# Side-chain substitutions in a minibinder against an OsmC-like protein

The target was an OsmC-like protein from Eubacteriales, or possibly one domain of it: MDVKVKHIKGMHFQAEGNSKAVTHLDTSTVAGGSGMGASPMEMVLMATAGCSGMDVVSILGKMRIKYTRFEVAVHGDRAAEHPRVFTDVELVYKFWGDGLAQDKLERAVTLSLNKYCSVANMIDKAANLTYRIEVNPE

The starting design was a 73-residue minibinder: GIDYNLMNRALRKVAGDPDAEEKVREFFREADAGNSRSADIYLDLLGATGLLSPADLAELAAYLERERRRHAQ

The two are predicted to dock like this:
Amino acid sequence: MDVKVKHIKGMHFQAEGNSKAVTHLDTSTVAGGSGMGASPMEMVLMATAGCSGMDVVSILGKMRIKYTRFEVAVHGDRAAEHPRVFTDVELVYKFWGDGLAQDKLERAVTLSLNKYCSVANMIDKAANLTYRIEVNPE
Amino acid sequence: GIDYNLMNRALRKVAGDPDAEEKVREFFREADAGNSRSADIYLDLLGATGLLSPADLAELAAYLERERRRHAQ
């Protein structure tokens, strides 16, 4: 697996992997960025939620579990001292739909986090990774 | 192709559970097609049913490993 990350201007970078889809990196305008993309630390959280979210969609499909909407929210706390790594990361799996069984959703989430999600397993070695499930939240 | 003797033995073990029967068929179909990750998920879901013994699951896992090698050359 290979990626290329190319400096464009200021803190703006463009990234491209095997898919050839272009992704943009930057930093916040408060930190001197141009707002052209997510920060590297935001991308770490996005990759964690996206990797596990794709597993969950696949596993629930194989379980014949139907939902109308699915989101993964992610919160990361960082160490106060440089290099300010994530110390705690919480994944919040949000499902909407009728008749959703908590135990079946939990099975899909834990199967992803414990076995299939490469990104989550990497993050769990570096930070305290936790999760919770919300069914039909507001 | 698909090892129909092994598949039919697994189908007999899960007989009476249409969802488990479907997962057995999908496991063999996905393994034969080289969709190794998808087949492995079906195997984990079959394990969660409690309908297959550890020996039965080990036999299916061995089949999946042989199919991985065949598709990898």

The site comprised two helical stretches of the target. One carried Met54, Asp55, Ser58, Ile59, Lys62 and Met63, with Arg64 in the adjoining loop. The other carried Arg107, Leu111, Lys115 and Tyr116. The binder met this surface mainly through helix 3, with helix 2 reaching Arg64.

All structures, and all effects on binding, were computed rather than measured. Each variant was made from, and compared with, the best design so far, called the working design.

## 1. Arg37Tyr

Arg37, on binder helix 3, formed a salt bridge with target Asp55, lay against Tyr116 and hydrogen-bonded to its backbone. Substituting tyrosine was predicted to strengthen binding.

Tyr37 hydrogen-bonded to Asp55 and rested against target Ser58 and Tyr116. The ring's broader packing probably outweighed the lost interactions, which included binder Asp40's salt bridge to Lys115 and side-chain hydrogen bond to Tyr116. Tyr37 entered the working design.

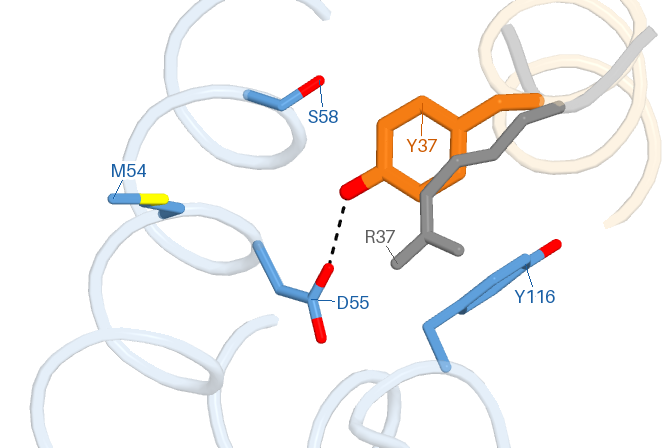
Arg37Tyr, with the old side chain in gray, the new one in orange, and target Met54, Asp55, Ser58 and Tyr116 in blue. These views use one predicted model apiece and draw its polar contacts as dashes; only those that persist from model to model count as bonds in the text.

## 2. Glu22Gln

On binder helix 2, glutamine replaced Glu22, the salt-bridge partner of target Arg64. Predicted binding was essentially unchanged, and Glu22 stayed.

Gln22 touched Arg64 and hydrogen-bonded to it, while binder Asp40 regained its bridge to target Lys115. A negative charge at position 22 therefore seemed dispensable.

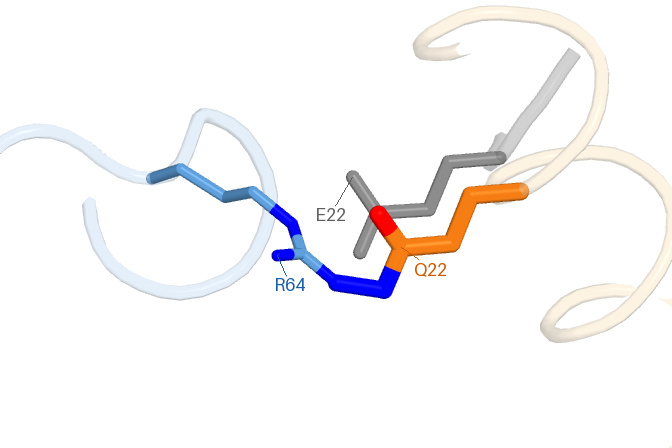
Glu22Gln beside target Arg64.

## 3. Thr49Ser

Thr49, on binder helix 3, had no lasting contact with the target. Serine there was expected neither to help nor to hurt, and was not adopted.

Ser49 likewise found no partner, so the missing methyl group presumably mattered little.

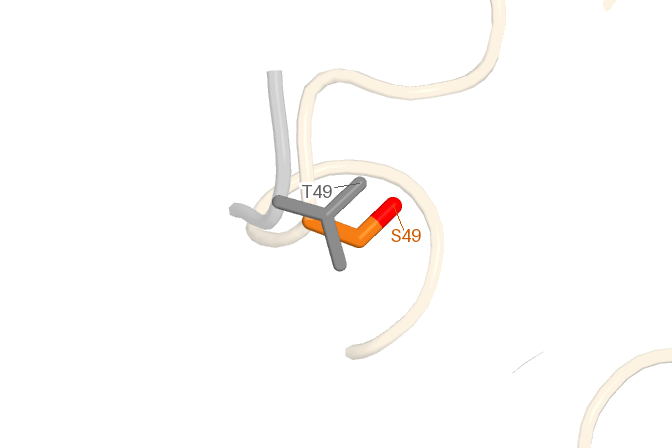
Thr49Ser, with no target residue near enough to draw.

## 4. Ala48Asp

Binder Ala48, on helix 3, sat against target Arg107. Changing it to aspartate was predicted to stabilize the complex greatly.

Asp48 formed a salt bridge with Arg107. Offering the positive guanidinium group a carboxylate in place of a methyl group likely explained the gain. Asp48 joined Tyr37 in the working design.

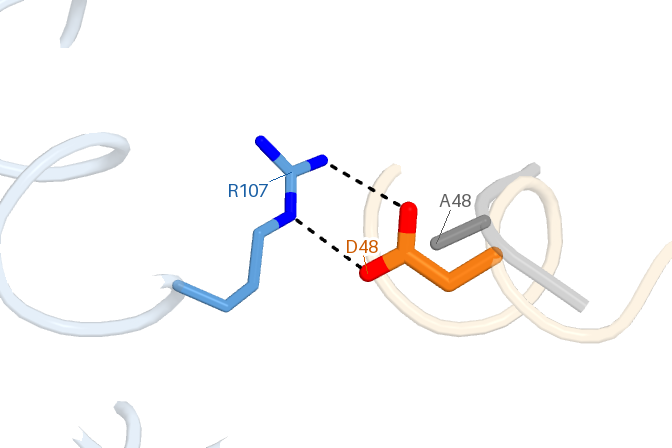
Ala48Asp beside target Arg107.

## 5. Asp48Gln

Binder Asp48, now paired with target Arg107, was replaced by glutamine. This was predicted to weaken binding sharply, so aspartate remained.

Gln48 only grazed Arg107. A neutral amide cannot form a salt bridge, which supported the inference that charge mattered here.

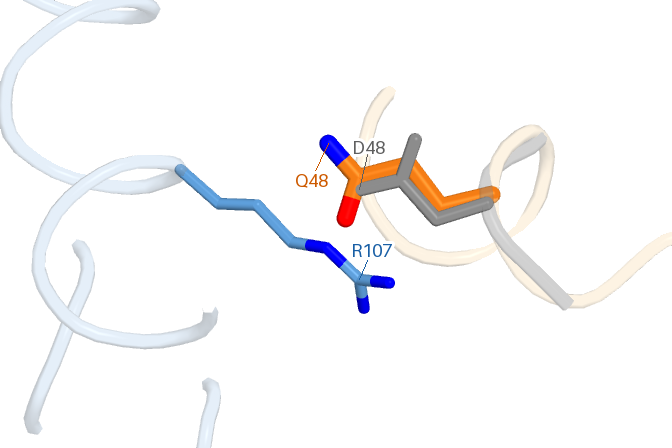
Asp48Gln next to target Arg107.

## 6. Asp40His

Asp40, on binder helix 3, met target Tyr116 through packing and a backbone hydrogen bond. Histidine left the predicted stability of the complex about the same and was not kept.

His40 preserved both contacts, suggesting that neither required an acidic side chain.

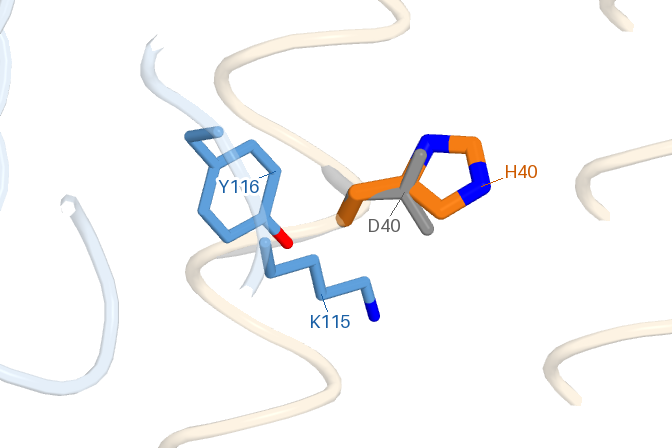
Asp40His with target Lys115 and Tyr116.

## 7. Tyr42Val, Asp44Arg and Leu45Arg

Three residues of binder helix 3 changed together. Tyr42 had leaned on target Lys62, and Leu45 on Lys62 and Met63. Asp44 had touched target Leu111, formed a salt bridge with Lys115 and hydrogen-bonded to Tyr116. The combination was expected to hurt severely and was dropped.

The binder could no longer be placed reliably, leaving its contacts unknown. Two added arginines may have been repelled by this basic surface, but no single substitution could be blamed.

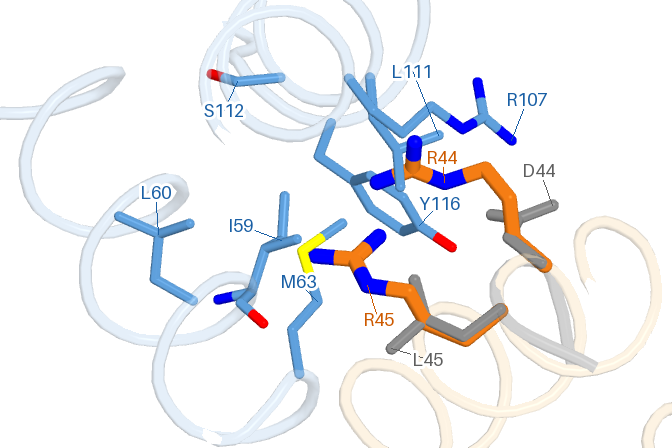
Asp44Arg and Leu45Arg, laid onto the earlier design's pose, with target Ile59, Leu60, Met63, Arg107, Leu111, Ser112 and Tyr116.

## 8. Asp19Met

Methionine replaced Asp19, a residue of binder helix 2 that merely brushed target Arg64. The substitution was predicted to leave binding much as it was, and Asp19 stayed.

Met19 lay against Arg64, but this extra contact with the target's loop apparently added little.

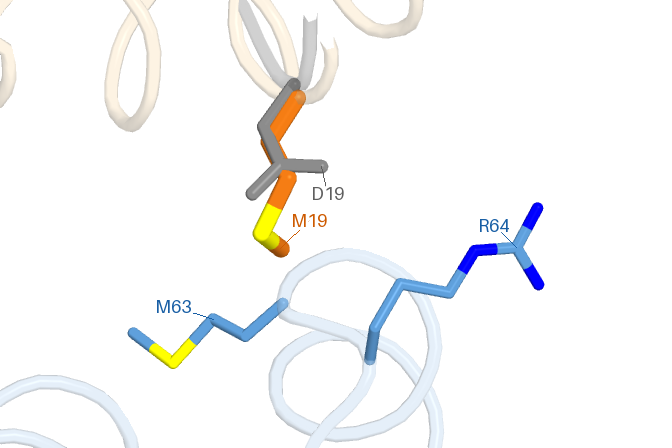
Asp19Met near target Met63 and Arg64.

## 9. Lys23Gly, Asp40Pro and Asp48Asn

Before these substitutions, Lys23 on binder helix 2 scarcely reached target Lys62, Asp40 contacted Tyr116, and Asp48 paired with Arg107. Together they were predicted to destabilize the complex greatly, and none was retained.

Gly23 made no persistent contact, Pro40 kept the Tyr116 contacts, and binder Leu45 lost its packing against Lys62. Asn48 touched and hydrogen-bonded to Arg107 without a salt bridge. Losing that bridge plausibly contributed, although glycine and proline can also unsettle helices.

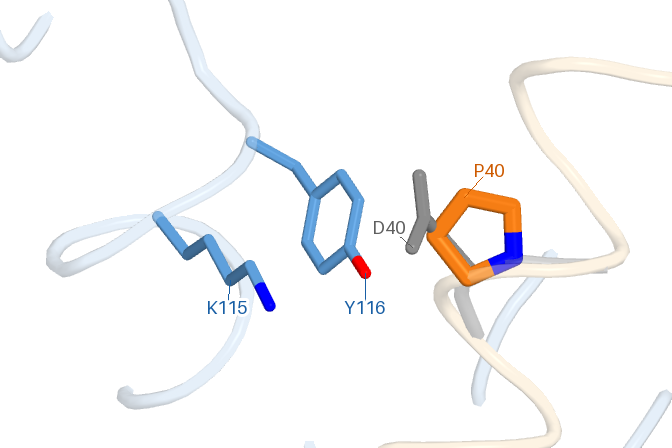
Asp40Pro with target Lys115 and Tyr116.

## 10. Asp48Thr

Threonine took the place of binder Asp48, the charged partner of target Arg107. Much weaker binding was predicted, and the working design stood.

Thr48 rested against Arg107 but could not complement its charge. A restored salt bridge between binder Asp40 and target Lys115 apparently did not compensate.

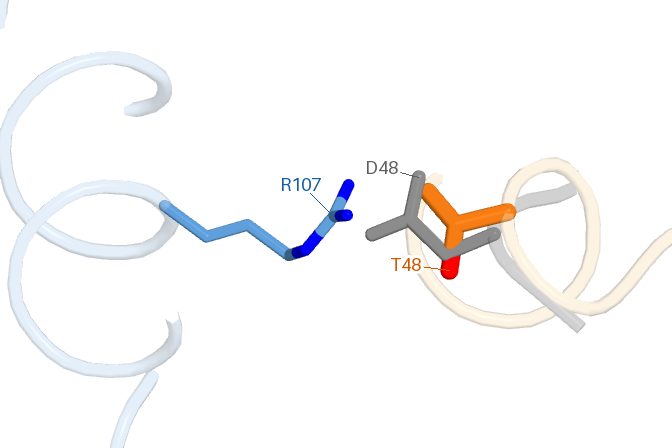
Asp48Thr beside target Arg107.

## 11. Leu45Trp

Binder Leu45, nestled against target Lys62 and Met63, was enlarged to tryptophan. This was expected to hurt badly, so leucine was kept.

No dependable binding arrangement emerged. The bulky indole may not have fitted the space leucine occupied, though there were no trustworthy contacts to confirm this.

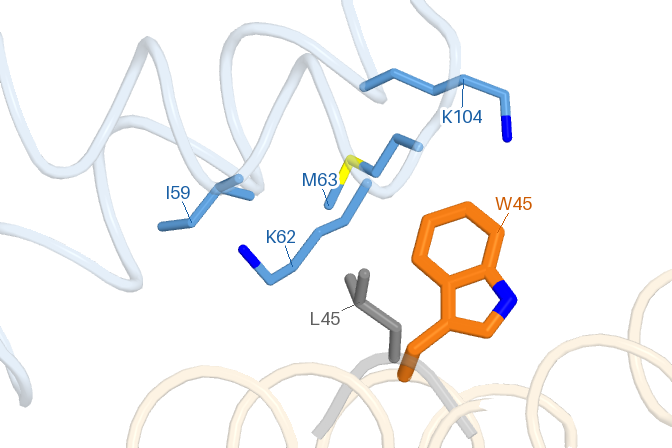
Leu45Trp with target Ile59, Lys62, Met63 and Lys104.

## 12. Asp48Glu

This substitution lengthened binder Asp48, which bridged to target Arg107, by one methylene group. It was predicted to weaken binding and was set aside.

Glu48 kept the salt bridge and also lay against Arg107. The penalty was smaller than with glutamine or threonine, suggesting that charge mattered most, while the shorter, less flexible aspartate better suited the spacing.

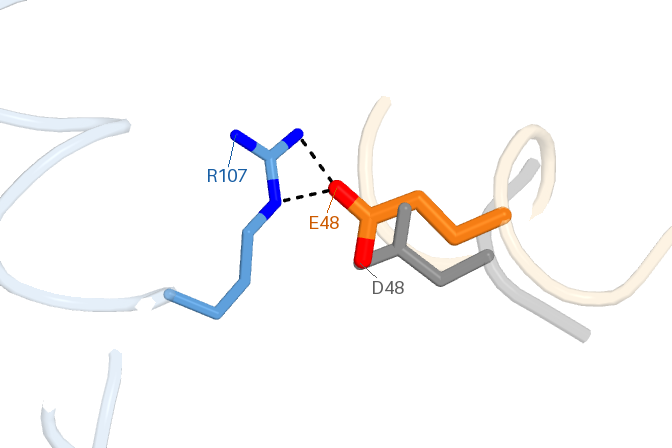
Asp48Glu next to target Arg107.

## 13. Tyr37Val, Asp40Glu and Asp44Arg

All three replaced binder residues had contacted target Tyr116. Tyr37 had also engaged Asp55 and Ser58, and Asp44 had engaged Leu111 and Lys115. The set was predicted to destabilize the complex severely and was discarded.

The binder's position became uncertain. Asp44Arg, shared with variant 7, put a positive charge opposite Lys115 and was a reasonable suspect, but it was never tested alone. Losing the Tyr37 ring could also have contributed.

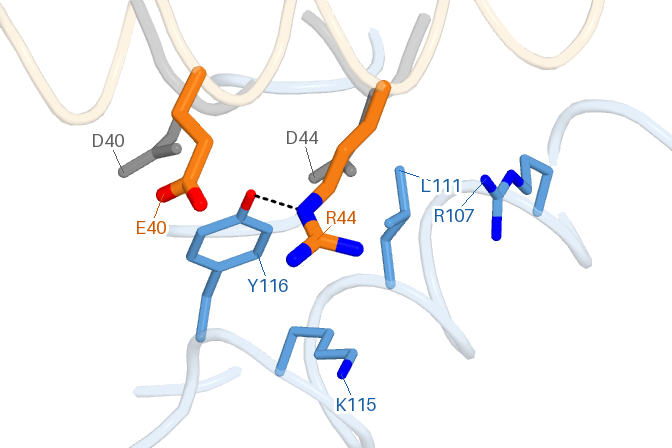
Asp44Arg and Asp40Glu with target Arg107, Leu111, Lys115 and Tyr116.

## 14. Tyr42Glu

Binder Tyr42, which lay against target Lys62, became glutamate. The change was expected to hurt, and tyrosine stayed.

Glu42 still touched Lys62 and added a salt bridge to it. Binder Glu30 also bridged to that lysine, and binder Lys23 hydrogen-bonded to its backbone. These gains did not explain the outcome. Perhaps an aromatic ring covered the lysine's hydrocarbon stem better.

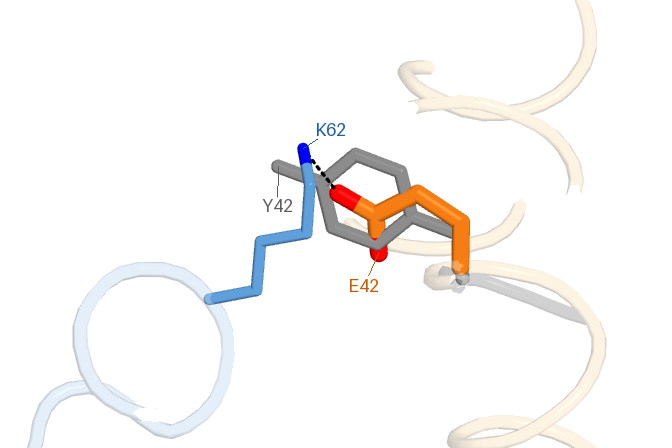
Tyr42Glu beside target Lys62.

## 15. Leu45Tyr

Tyrosine replaced binder Leu45, the neighbor of target Lys62 and Met63. This was predicted to weaken binding greatly and was not carried forward.

Tyr45 kept only the Met63 contact, and binder Tyr37 lost its packing against target Ser58. Binder Lys23 gained a hydrogen bond to the Lys62 backbone but approached the similarly charged Arg64, while Asp40 regained its bridge to target Lys115. As with tryptophan, the ring was probably too large, here shifting the surrounding interface.

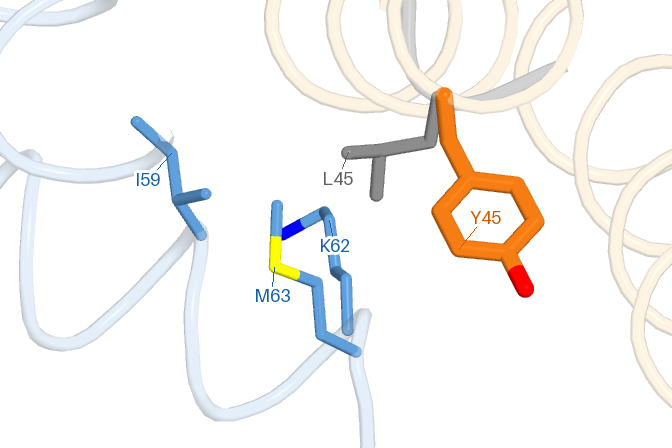
Leu45Tyr with target Ile59, Lys62 and Met63.

## 16. Asn5Ser, Glu22Arg and Asp40Ser

In the working design, Asn5 on helix 1 had no regular target partner, Glu22 now only skimmed target Arg64, and Asp40 met Tyr116 through packing and a backbone hydrogen bond. The three substitutions together were predicted to stabilize the complex, and all were adopted.

Ser5 remained unengaged. Arg22 hydrogen-bonded to the backbone of target Lys62 and lay against Arg64 despite their like charges. Ser40 kept the Tyr116 contacts and added a further hydrogen bond to it. Either new hydrogen bond might have helped, but the effects could not be separated.

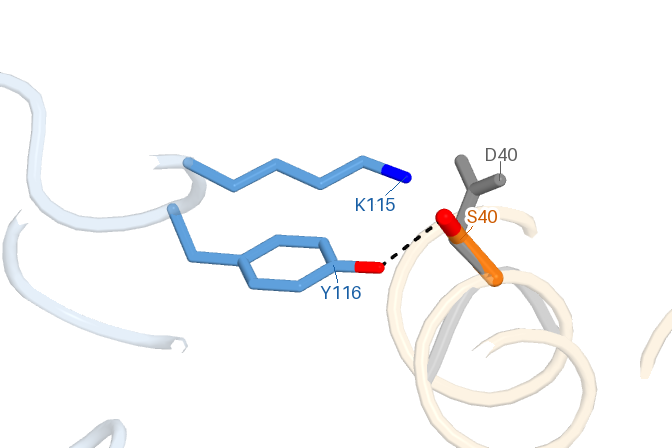
Asp40Ser with target Lys115 and Tyr116.

## The final design and what the predictions favored

Variant 16 was the best overall and was predicted to bind far more strongly than the start. It carried Asn5Ser, Glu22Arg, Arg37Tyr, Asp40Ser and Ala48Asp.

Its sequence was: GIDYSLMNRALRKVAGDPDAERKVREFFREADAGNSYSASIYLDLLGDTGLLSPADLAELAAYLERERRRHAQ

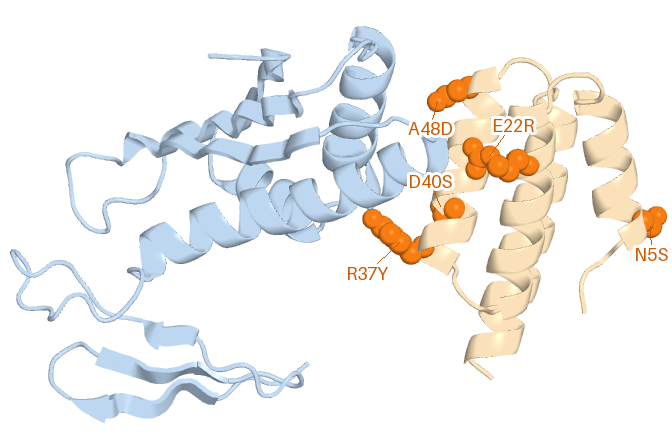
The final complex, with the target in pale blue, the binder in pale orange and side chains that differ from the start as orange spheres.

Binder helix 3 carried most of this confidently modelled interface. The predictions favored a short acid at position 48, facing target Arg107, and tyrosine over arginine at 37, against Asp55, Ser58 and Tyr116. They preferred a medium-sized aliphatic leucine at 45, against Lys62 and Met63, and tyrosine over glutamate at 42. Binder Asp44 paired with target Lys115 and Tyr116, Ile41 lay against Ile59, Lys62 and Tyr116, and Ser38 hydrogen-bonded to Lys62, although none of these three was varied alone.

Binder positions 19, 22, 40 and 49 tolerated the single substitutions tried, while Arg22 and Ser40 were favored as part of a set. The predictions argued against neutral or longer side chains at 48, large aromatic rings at 45 and, less certainly, arginine at 44 or 45. On this basic surface they favored a well-placed negative charge together with close packing, and an added salt bridge alone did not guarantee a gain.